# A minibinder for electron transfer flavoprotein subunit alpha

The target is electron transfer flavoprotein subunit alpha from Clostridioides difficile, possibly a single domain of it. All structures and outcomes here are computed, and none is measured.

Target sequence: MIVVASRAIKKQEDMEMIYKLADKLNAQVAGTRPVIEAGWIDAKKQIGLSGRTVKPKLIITCGVSGAVQFVAGMQGADYIVAINKDDKAPILDVAHLALIGDIYDIIPKLIEKIENNKDNNQKYMASAAK

Starting design: DEEEEFVLTFLVPKLLFEIAYDNIKKNGGIDKKVTDDDKDAILDIVEAYKEVLKDIDDSDDPKQIRARFFRRAREFKEIARALRIRLDFLQ

The predicted pose of the binder on its target:
């Protein structure tokens, strides 16, 4: 499972919500070229033609526009979730589930819902581990 | 593990549909172009997830819980794919 940070994140400190979401989902964090070039995450975590090609069961793209080079790196994922406030973003054409909205609004709500479902989530995780 | 990843794949989409439903219900700043068909599709997905979660009971055998998740998993994946375009209305 992979959570992707993009240039929609305005400051390095705001990456905290991406790391927190990934931690709650036991997922890895990846980034688009602008995030890598900003030095906010390791260059080995870049997805796309100039980075890594990945085939996770679930990928969540956070504010990713869906440039051709990026899509080529992740379009083989089993389930693609895209969050983008631009209803014309190319990523929406390849996503299986797209939620149109601001990642600064949606990501904190997603984290909160995961935390509020802790007992149910632990029940499912314990059942799956058996 | 595959079962754990499958549960998370099911849970994450459910939570996103709940967020979308809550935003439509409140008619907050995300929901501007919601049709009745889009609302019905989201409600169908939320109801399908609720039925799977309702079937998981404290009295149930862990193997039966897992089998119910596997039977429903394909339906949830297909419904999520069928609705990806419909969530564009949340802007």
């Amino acid at each position: 499972m992979i959570v992707v940070a993009s240039r929609a994140i305005k400051k390095q400190e705001d990456m905290e919500m991406i790391y927190k979401l990934a931690d709650k989902l036991n997922a890895q964090v990846a980034g688009t070229r602008p995030v890598i070039e900003a030095g906010w995450i390791d260059a080995k975590k870049q997805i796309g033609l100039s980075g890594r090609t990945v085939k996770p069961k679930l990928i969540i793209t956070c504010g990713v526009s869906g440039a051709v080079q990026f899509v080529a790196g992740m379009q083989g994922a089993d389930y693609i979730v895209a969050i983008n406030k631009d209803d014309k973003a190319p990523i929406l054409d390849v996503a299986h589930l797209a939620l149109i909205g601001d990642i600064y609004d949606i990501i904190p709500k997603l984290i909160e819902k995961i935390e509020n479902n802790k007992d149910n989530n632990q029940k499912y995780m314990a059942s799956a581990a058996k | 593990d595959e079962e754990e990843e499958f549960v998370l794949t099911f849970l994450v989409p459910k939570l996103l549909f709940e967020i979308a439903y809550d935003n439509i219900k409140k008619n907050g700043g995300i929901d501007k172009k919601v049709t009745d068909d889009d609302k019905d599709a989201i409600l169908d997905i939320v109801e399908a997830y609720k039925e799977v979660l309702k079937d998981i009971d404290d009295s149930d055998d862990p193997k039966q819980i897992r089998a119910r998740f596997f039977r429903r998993a394909r339906e949830f994946k297909e419904i999520a794919r069928a609705l990806r375009i419909r969530l564009d209305f949340l802007q």

The 91-residue binder lays its first helix across the target's hydrophobic Leu25, Leu58, Leu97, Leu99 and Leu110. Binder Glu18 and Asp22 form salt bridges with target Lys113, helix 2 rests on target Tyr124, and the binder's strand meets target Leu97. Each variant is compared with the incumbent, the best design so far, which is initially this one.

## Glu4Asp, Leu8Val, Glu18Lys, Ile30Thr

Predicted binding is reduced, and the variant has no reliable pose. In helix 1, valine shortens the side chain that covered target Met1 and Met125, while Lys18 puts a positive charge where glutamate paired with target Lys113. Either could hurt; binder positions 4 and 30 only grazed the target.

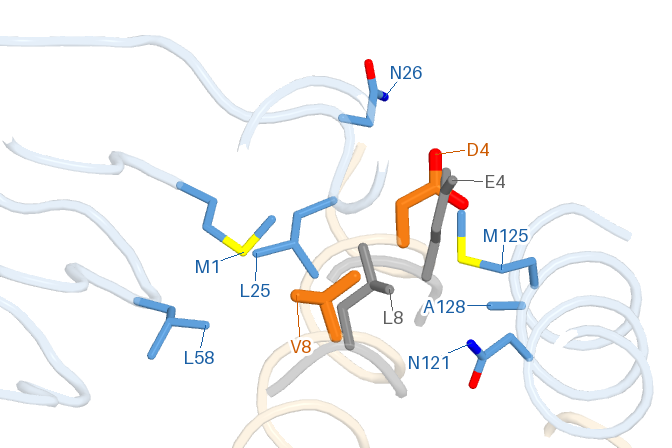
Leu8Val and Glu4Asp near target Met1, Met125 and Ala128, with old side chains gray, new ones orange and target residues blue. Each close-up shows one of several predicted models, with close polar atoms joined by dashes; the text counts only contacts that most of the models share.

## Leu8Arg, Asp22Ile, Arg84Lys, Leu87Phe

The predicted effect is strongly negative, leaving no trustworthy placement. Arg8 brings charge to a contact with the target's methionines, and Ile22 cannot bridge to target Lys113, both plausible costs. Binder Arg84 only brushed the target, while Leu87 lay against target Leu97.

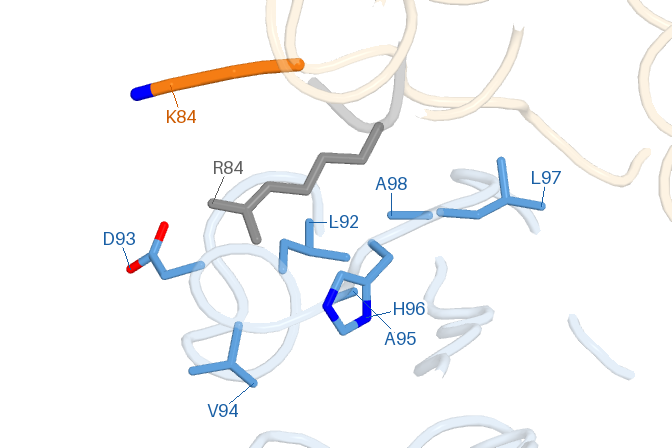
Arg84Lys near target Leu92, Asp93 and Ala98, with the variant laid onto the earlier pose.

## Leu8Met, Pro13Met, Ala48Gly, Ile65Ala

This variant is expected to be a stronger binder and becomes the incumbent, carrying all four changes forward. Binder Pro13 touched only target Tyr79; in a shifted pose, methionine also reaches Leu58, Val81 and Leu97. Removing a proline may steady helix 1 too, though no change is isolated. Binder Met8 keeps leucine's partners, and positions 48 and 65 make no lasting target contact.

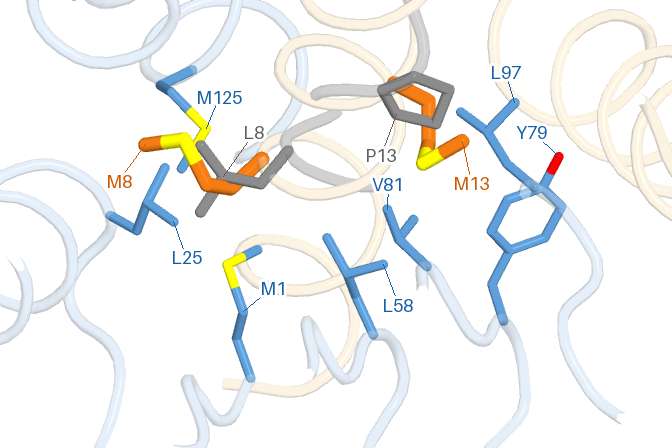
Leu8Met and Pro13Met among target Met1, Leu58, Tyr79, Val81, Leu97 and Met125.

## Leu15Lys, Phe70Arg, Ile85Thr, Phe89Leu

Here the predicted effect is negative. Lys15 in helix 1 keeps target Lys113 but leaves Ile114 and Asn117, and Arg70 leaves target Ala128. The binder's strand residue 85 and loop residue 89 had backbone hydrogen bonds to target His96, Ala98 and Ile100; both replacements disengage, suggesting that the strand pairing loosens.

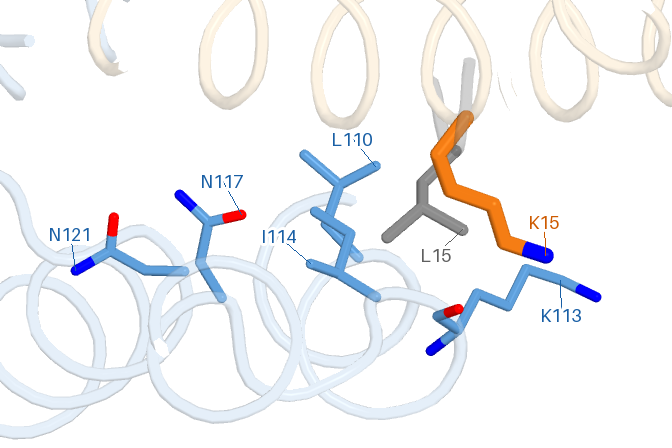
Leu15Lys beside target Lys113, Ile114 and Asn117.

## Glu4Arg, Leu53Thr, Arg81Asn, Phe89Tyr

Predicted binding is reduced despite new hydrogen bonds from Thr53 to target Tyr124 and from Tyr89 to target Lys109. Arg4 adds contact with target Ala128. However, Tyr89 leaves target Leu99, and Asn81 in helix 3 appears too short to keep arginine's hold on target Asp78, Tyr79 and His96.

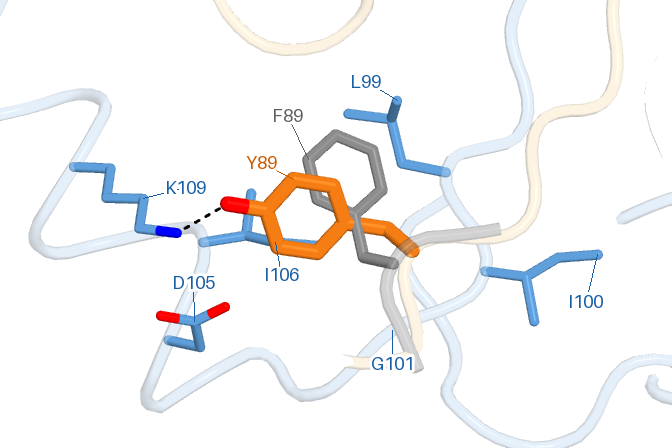
Phe89Tyr near target Leu99, Ile106 and Lys109.

## Glu4Phe, Met8Ala, Met13Ile, Leu87Lys

A much weaker binder is expected, and its position is uncertain. Glu4 had touched target Met125. Alanine probably cannot replace Met8 against target Met1 and Met125, and isoleucine may lack Met13's reach. Lys87 adds charge where the binder's strand met hydrophobic target Leu99.

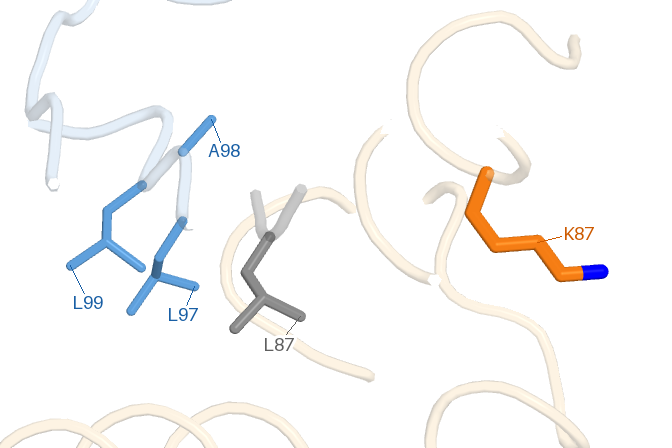
Leu87Lys near target Leu97, Ala98 and Leu99, with the variant laid onto the earlier pose.

## Lys14Arg, Arg81Lys, Ile85Leu, Leu87Val

Predicted binding is greatly improved, and all four changes pass into the new incumbent. Where Lys14 had no steady partner, arginine hydrogen-bonds from helix 1 to target Asn117. Lys81 keeps arginine's contacts and adds a salt bridge to target Asp78. Binder Leu85 and Val87 preserve the backbone pairing while giving up packing against target Leu97 and Leu99. The new polar contacts and valine's preference for strands may each contribute.

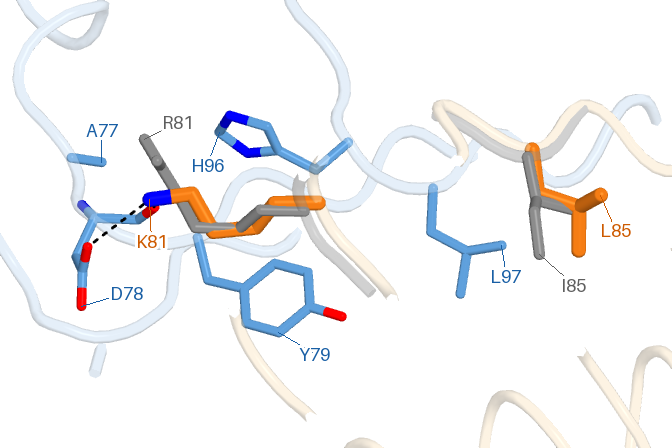
Arg81Lys and Ile85Leu near target Asp78, Tyr79, His96 and Leu97.

## Leu11Ile, Asp57Lys, Arg66Ala, Phe89Leu

These changes have a large negative predicted effect. Ile11 loses target Met125, and Ala66 drops arginine's contacts with target Ala128 and Lys130. Reversing the charge at 57 in helix 2 removes the salt bridge to target Lys123, although a backbone bond to target Ser127 appears. Leu89 again fails to hold phenylalanine's place.

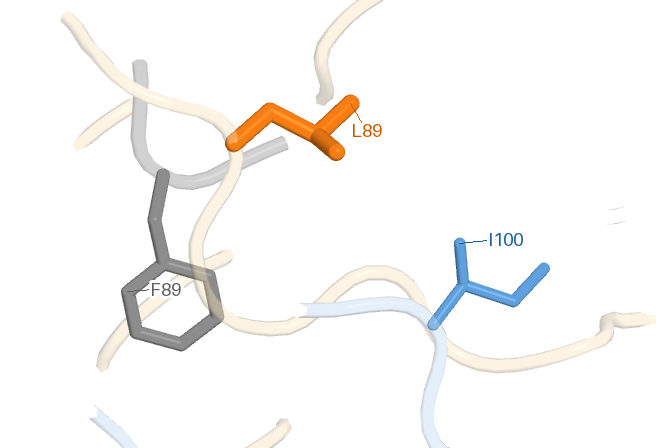
Phe89Leu near target Ile100, with the old binder laid onto the new pose.

## Leu16Met, Leu53Phe, Asp57Glu, Asp88Thr

This conservative set is expected to give a weaker binder. Met16 adds target Ile60 to its partners, Phe53 stays on target Tyr124, and position 88 remains peripheral. Glu57 keeps the salt bridge but loses the hydrogen bond to target Tyr124. Lost contacts elsewhere, from binder Glu5 and Lys33 to target Lys57 and Asp87, may also matter.

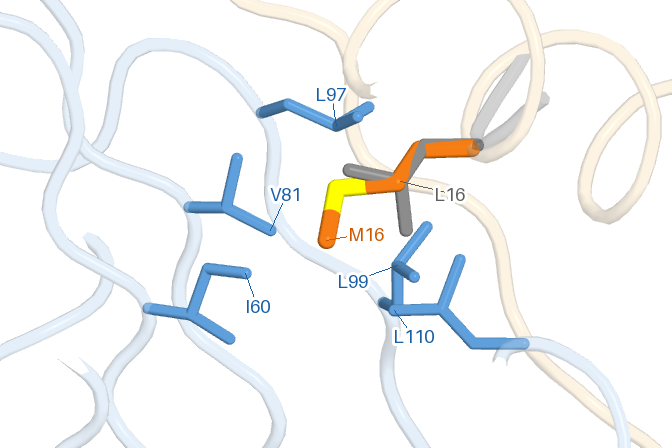
Leu16Met among target Ile60, Val81 and Leu110.

## Leu15Tyr, Val87Lys, Asp88Glu, Phe89Ile

Predicted binding is reduced. Tyr15 adds a hydrogen bond to target Asn121, but the pose moves and binder Arg14 loses target Asn117. Around the strand, Lys87 gives up its backbone bond to target Ala98, while Glu88 and Ile89 make no lasting contact, which probably outweighs the gain.

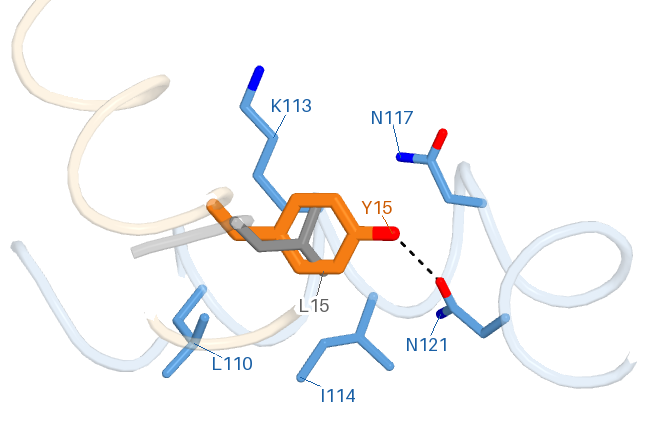
Leu15Tyr beside target Lys113, Ile114, Asn117 and Asn121.

## Glu5Trp, Leu11Trp, Ile19Trp, Lys77His

The variant is expected to be a far weaker binder. In helix 1, Trp5 loses glutamate's bonds to the backbone of target Met1 and Lys57, Trp11 leaves target Tyr124 and Met125, and Trp19 adds target Ile106. The salt bridges to target Lys113 vanish, perhaps because the bulky rings crowd the helix. His77 forfeits lysine's bridge to target Asp78.

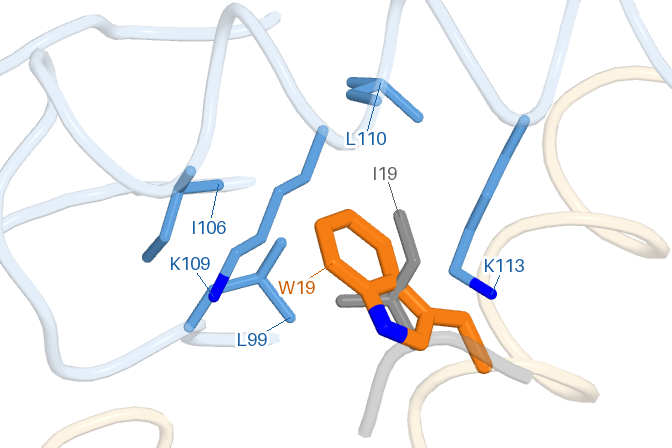
Ile19Trp against target Ile106, Lys109, Leu110 and Lys113.

## Val12Met, Met13Phe, Phe69Asp, Leu90Gln

Predicted binding is sharply reduced, although Met12 and Phe13 touch more of the target's hydrophobic patch. Asp69 and Gln90 also gain hydrogen bonds, to target Tyr124 and Lys85, while Gln90 leaves target Ile100. Binder Glu5 loses its bonds to the target backbone, suggesting that the larger side chains displace the start of helix 1.

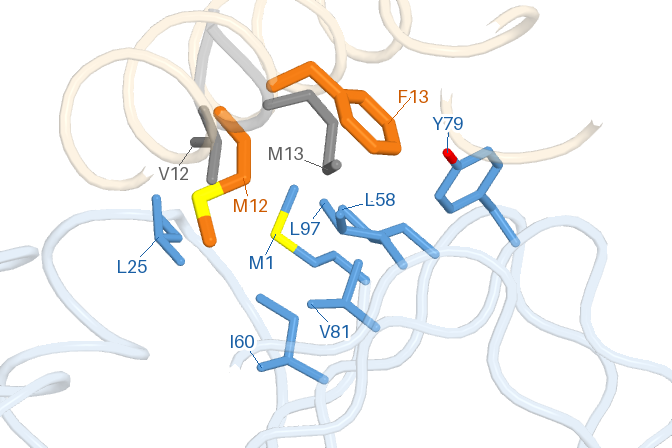
Val12Met and Met13Phe near target Leu25, Leu58, Ile60 and Tyr79.

## Val7Met, Met13Phe, Glu18Trp, Asp88Ala

The predicted effect is heavily negative. Trp18 sacrifices the salt bridge to target Lys113 for almost no contact, and Met7 leaves target Met125. Phe13 adds target Leu58, but again accompanies the loss of binder Glu5's hydrogen bonds. Position 88 stays marginal.

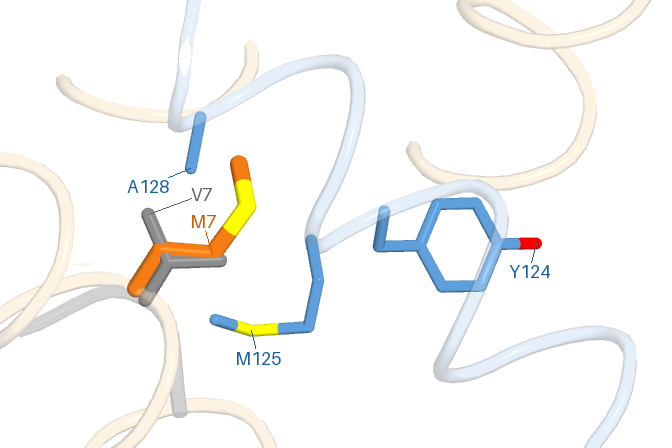
Val7Met near target Tyr124, Met125 and Ala128.

## Glu4Pro, Glu5Lys, Met8Lys, Ala20Arg

Predicted binding is greatly reduced, with no dependable pose. Lys5 replaces a glutamate lying against target Lys57, inviting repulsion. Lys8 and Arg20 put charge near hydrophobic target Met125 and Leu99, and Pro4 may disturb the start of helix 1.

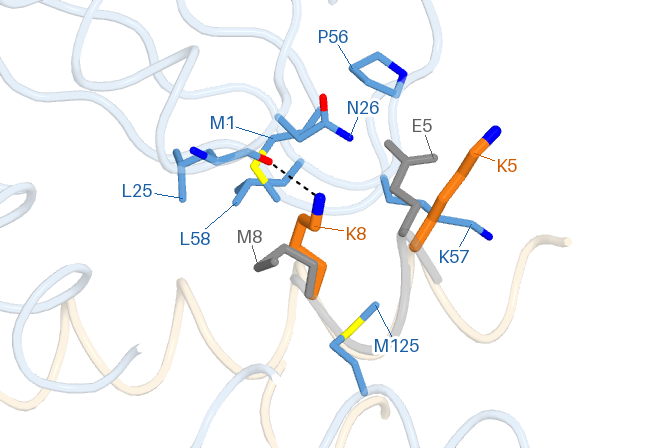
Met8Lys and Glu5Lys near target Met1, Lys57 and Met125.

## Ile19Val, Lys33Arg, Arg66Pro, Arg86Glu

A much weaker binder is expected, in an altered pose. On the strand, Arg86 bridged to target Asp93 and contacted Leu92 and Ala98; glutamate loses all of this, plausibly through repulsion. The smaller Val19 leaves target Lys109 and Leu110, Arg33 loses the bridge to target Asp87, and Pro66 disengages.

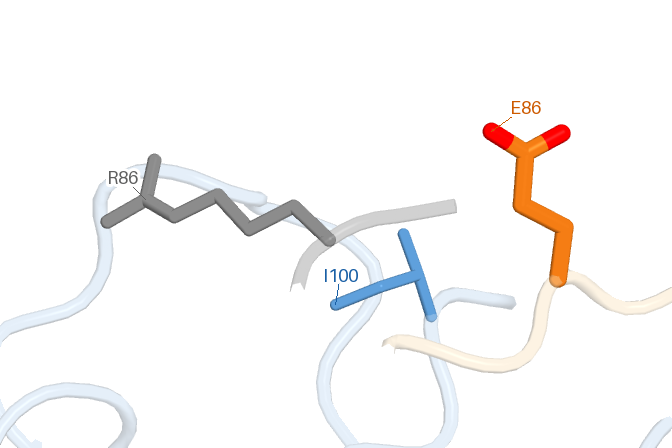
Arg86Glu near target Ile100, with the old binder laid onto the new pose.

## Arg14Tyr, Leu16Trp, Lys33Thr, Arg66Lys

The predicted effect is large and negative. Trp16 reaches further across the target's hydrophobic strands, but Tyr14 loses the hydrogen bond to target Asn117, Thr33 the loop's bridge to target Asp87, and Lys66 the bond to target Ala128. Extra hydrophobic contact apparently does not repay these polar losses.

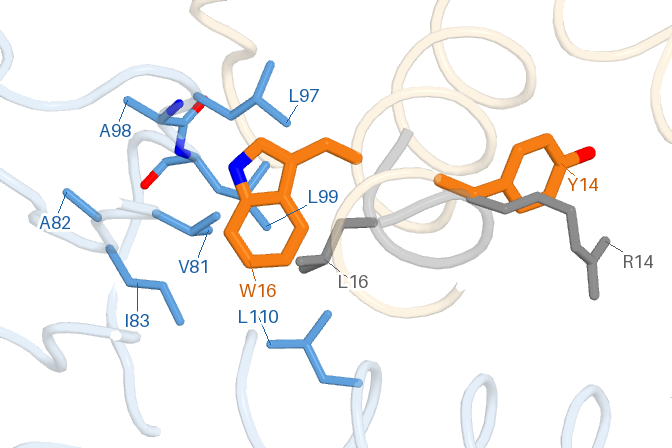
Leu16Trp and Arg14Tyr, with target Val81, Ile83, Leu97, Leu99 and Leu110.

## The resulting design

The best design carries Leu8Met, Pro13Met, Lys14Arg, Ala48Gly, Ile65Ala, Arg81Lys, Ile85Leu and Leu87Val. It is expected to be a far stronger binder than the start, with a confidently modelled interface.

Final sequence: DEEEEFVMTFLVMRLLFEIAYDNIKKNGGIDKKVTDDDKDAILDIVEGYKEVLKDIDDSDDPKQARARFFRRAREFKEIAKALRLRVDFLQ

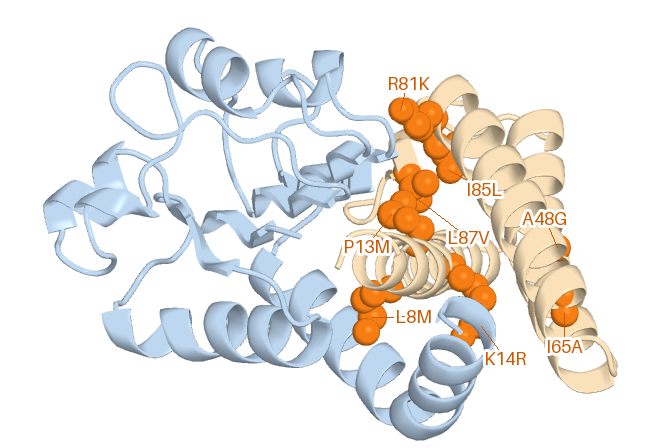
The final complex, with the target pale blue, the binder pale orange and side chains that differ from the start as orange spheres.

## What this target wants

Because changes came in groups, single-position preferences are inferences. The predictions favor a helix with moderately sized hydrophobic side chains: Met8 and Leu11 against target Met125, Val12 against Leu25 and Leu58, Met13 against Tyr79, and Leu15, Leu16 and Ile19 around the target's Leu110 and Ile114.

They also favor a strand whose Leu85 and Val87 pair with the backbone of target His96, Ala98 and Ile100, followed by Phe89 against target Leu99 and Ile106.

At the rim, the favored binder residues are acidic at 5, 18, 22 and 57, facing target Lys57, Lys113 and Lys123, and basic at 33, 77, 81 and 86, facing target Asp87, Asp78 and Asp93. Binder Arg14 and Arg66 add hydrogen bonds. The predictions argue against reversing these charges, shrinking or charging position 8, crowding the helix with aromatic rings, or making position 89 aliphatic.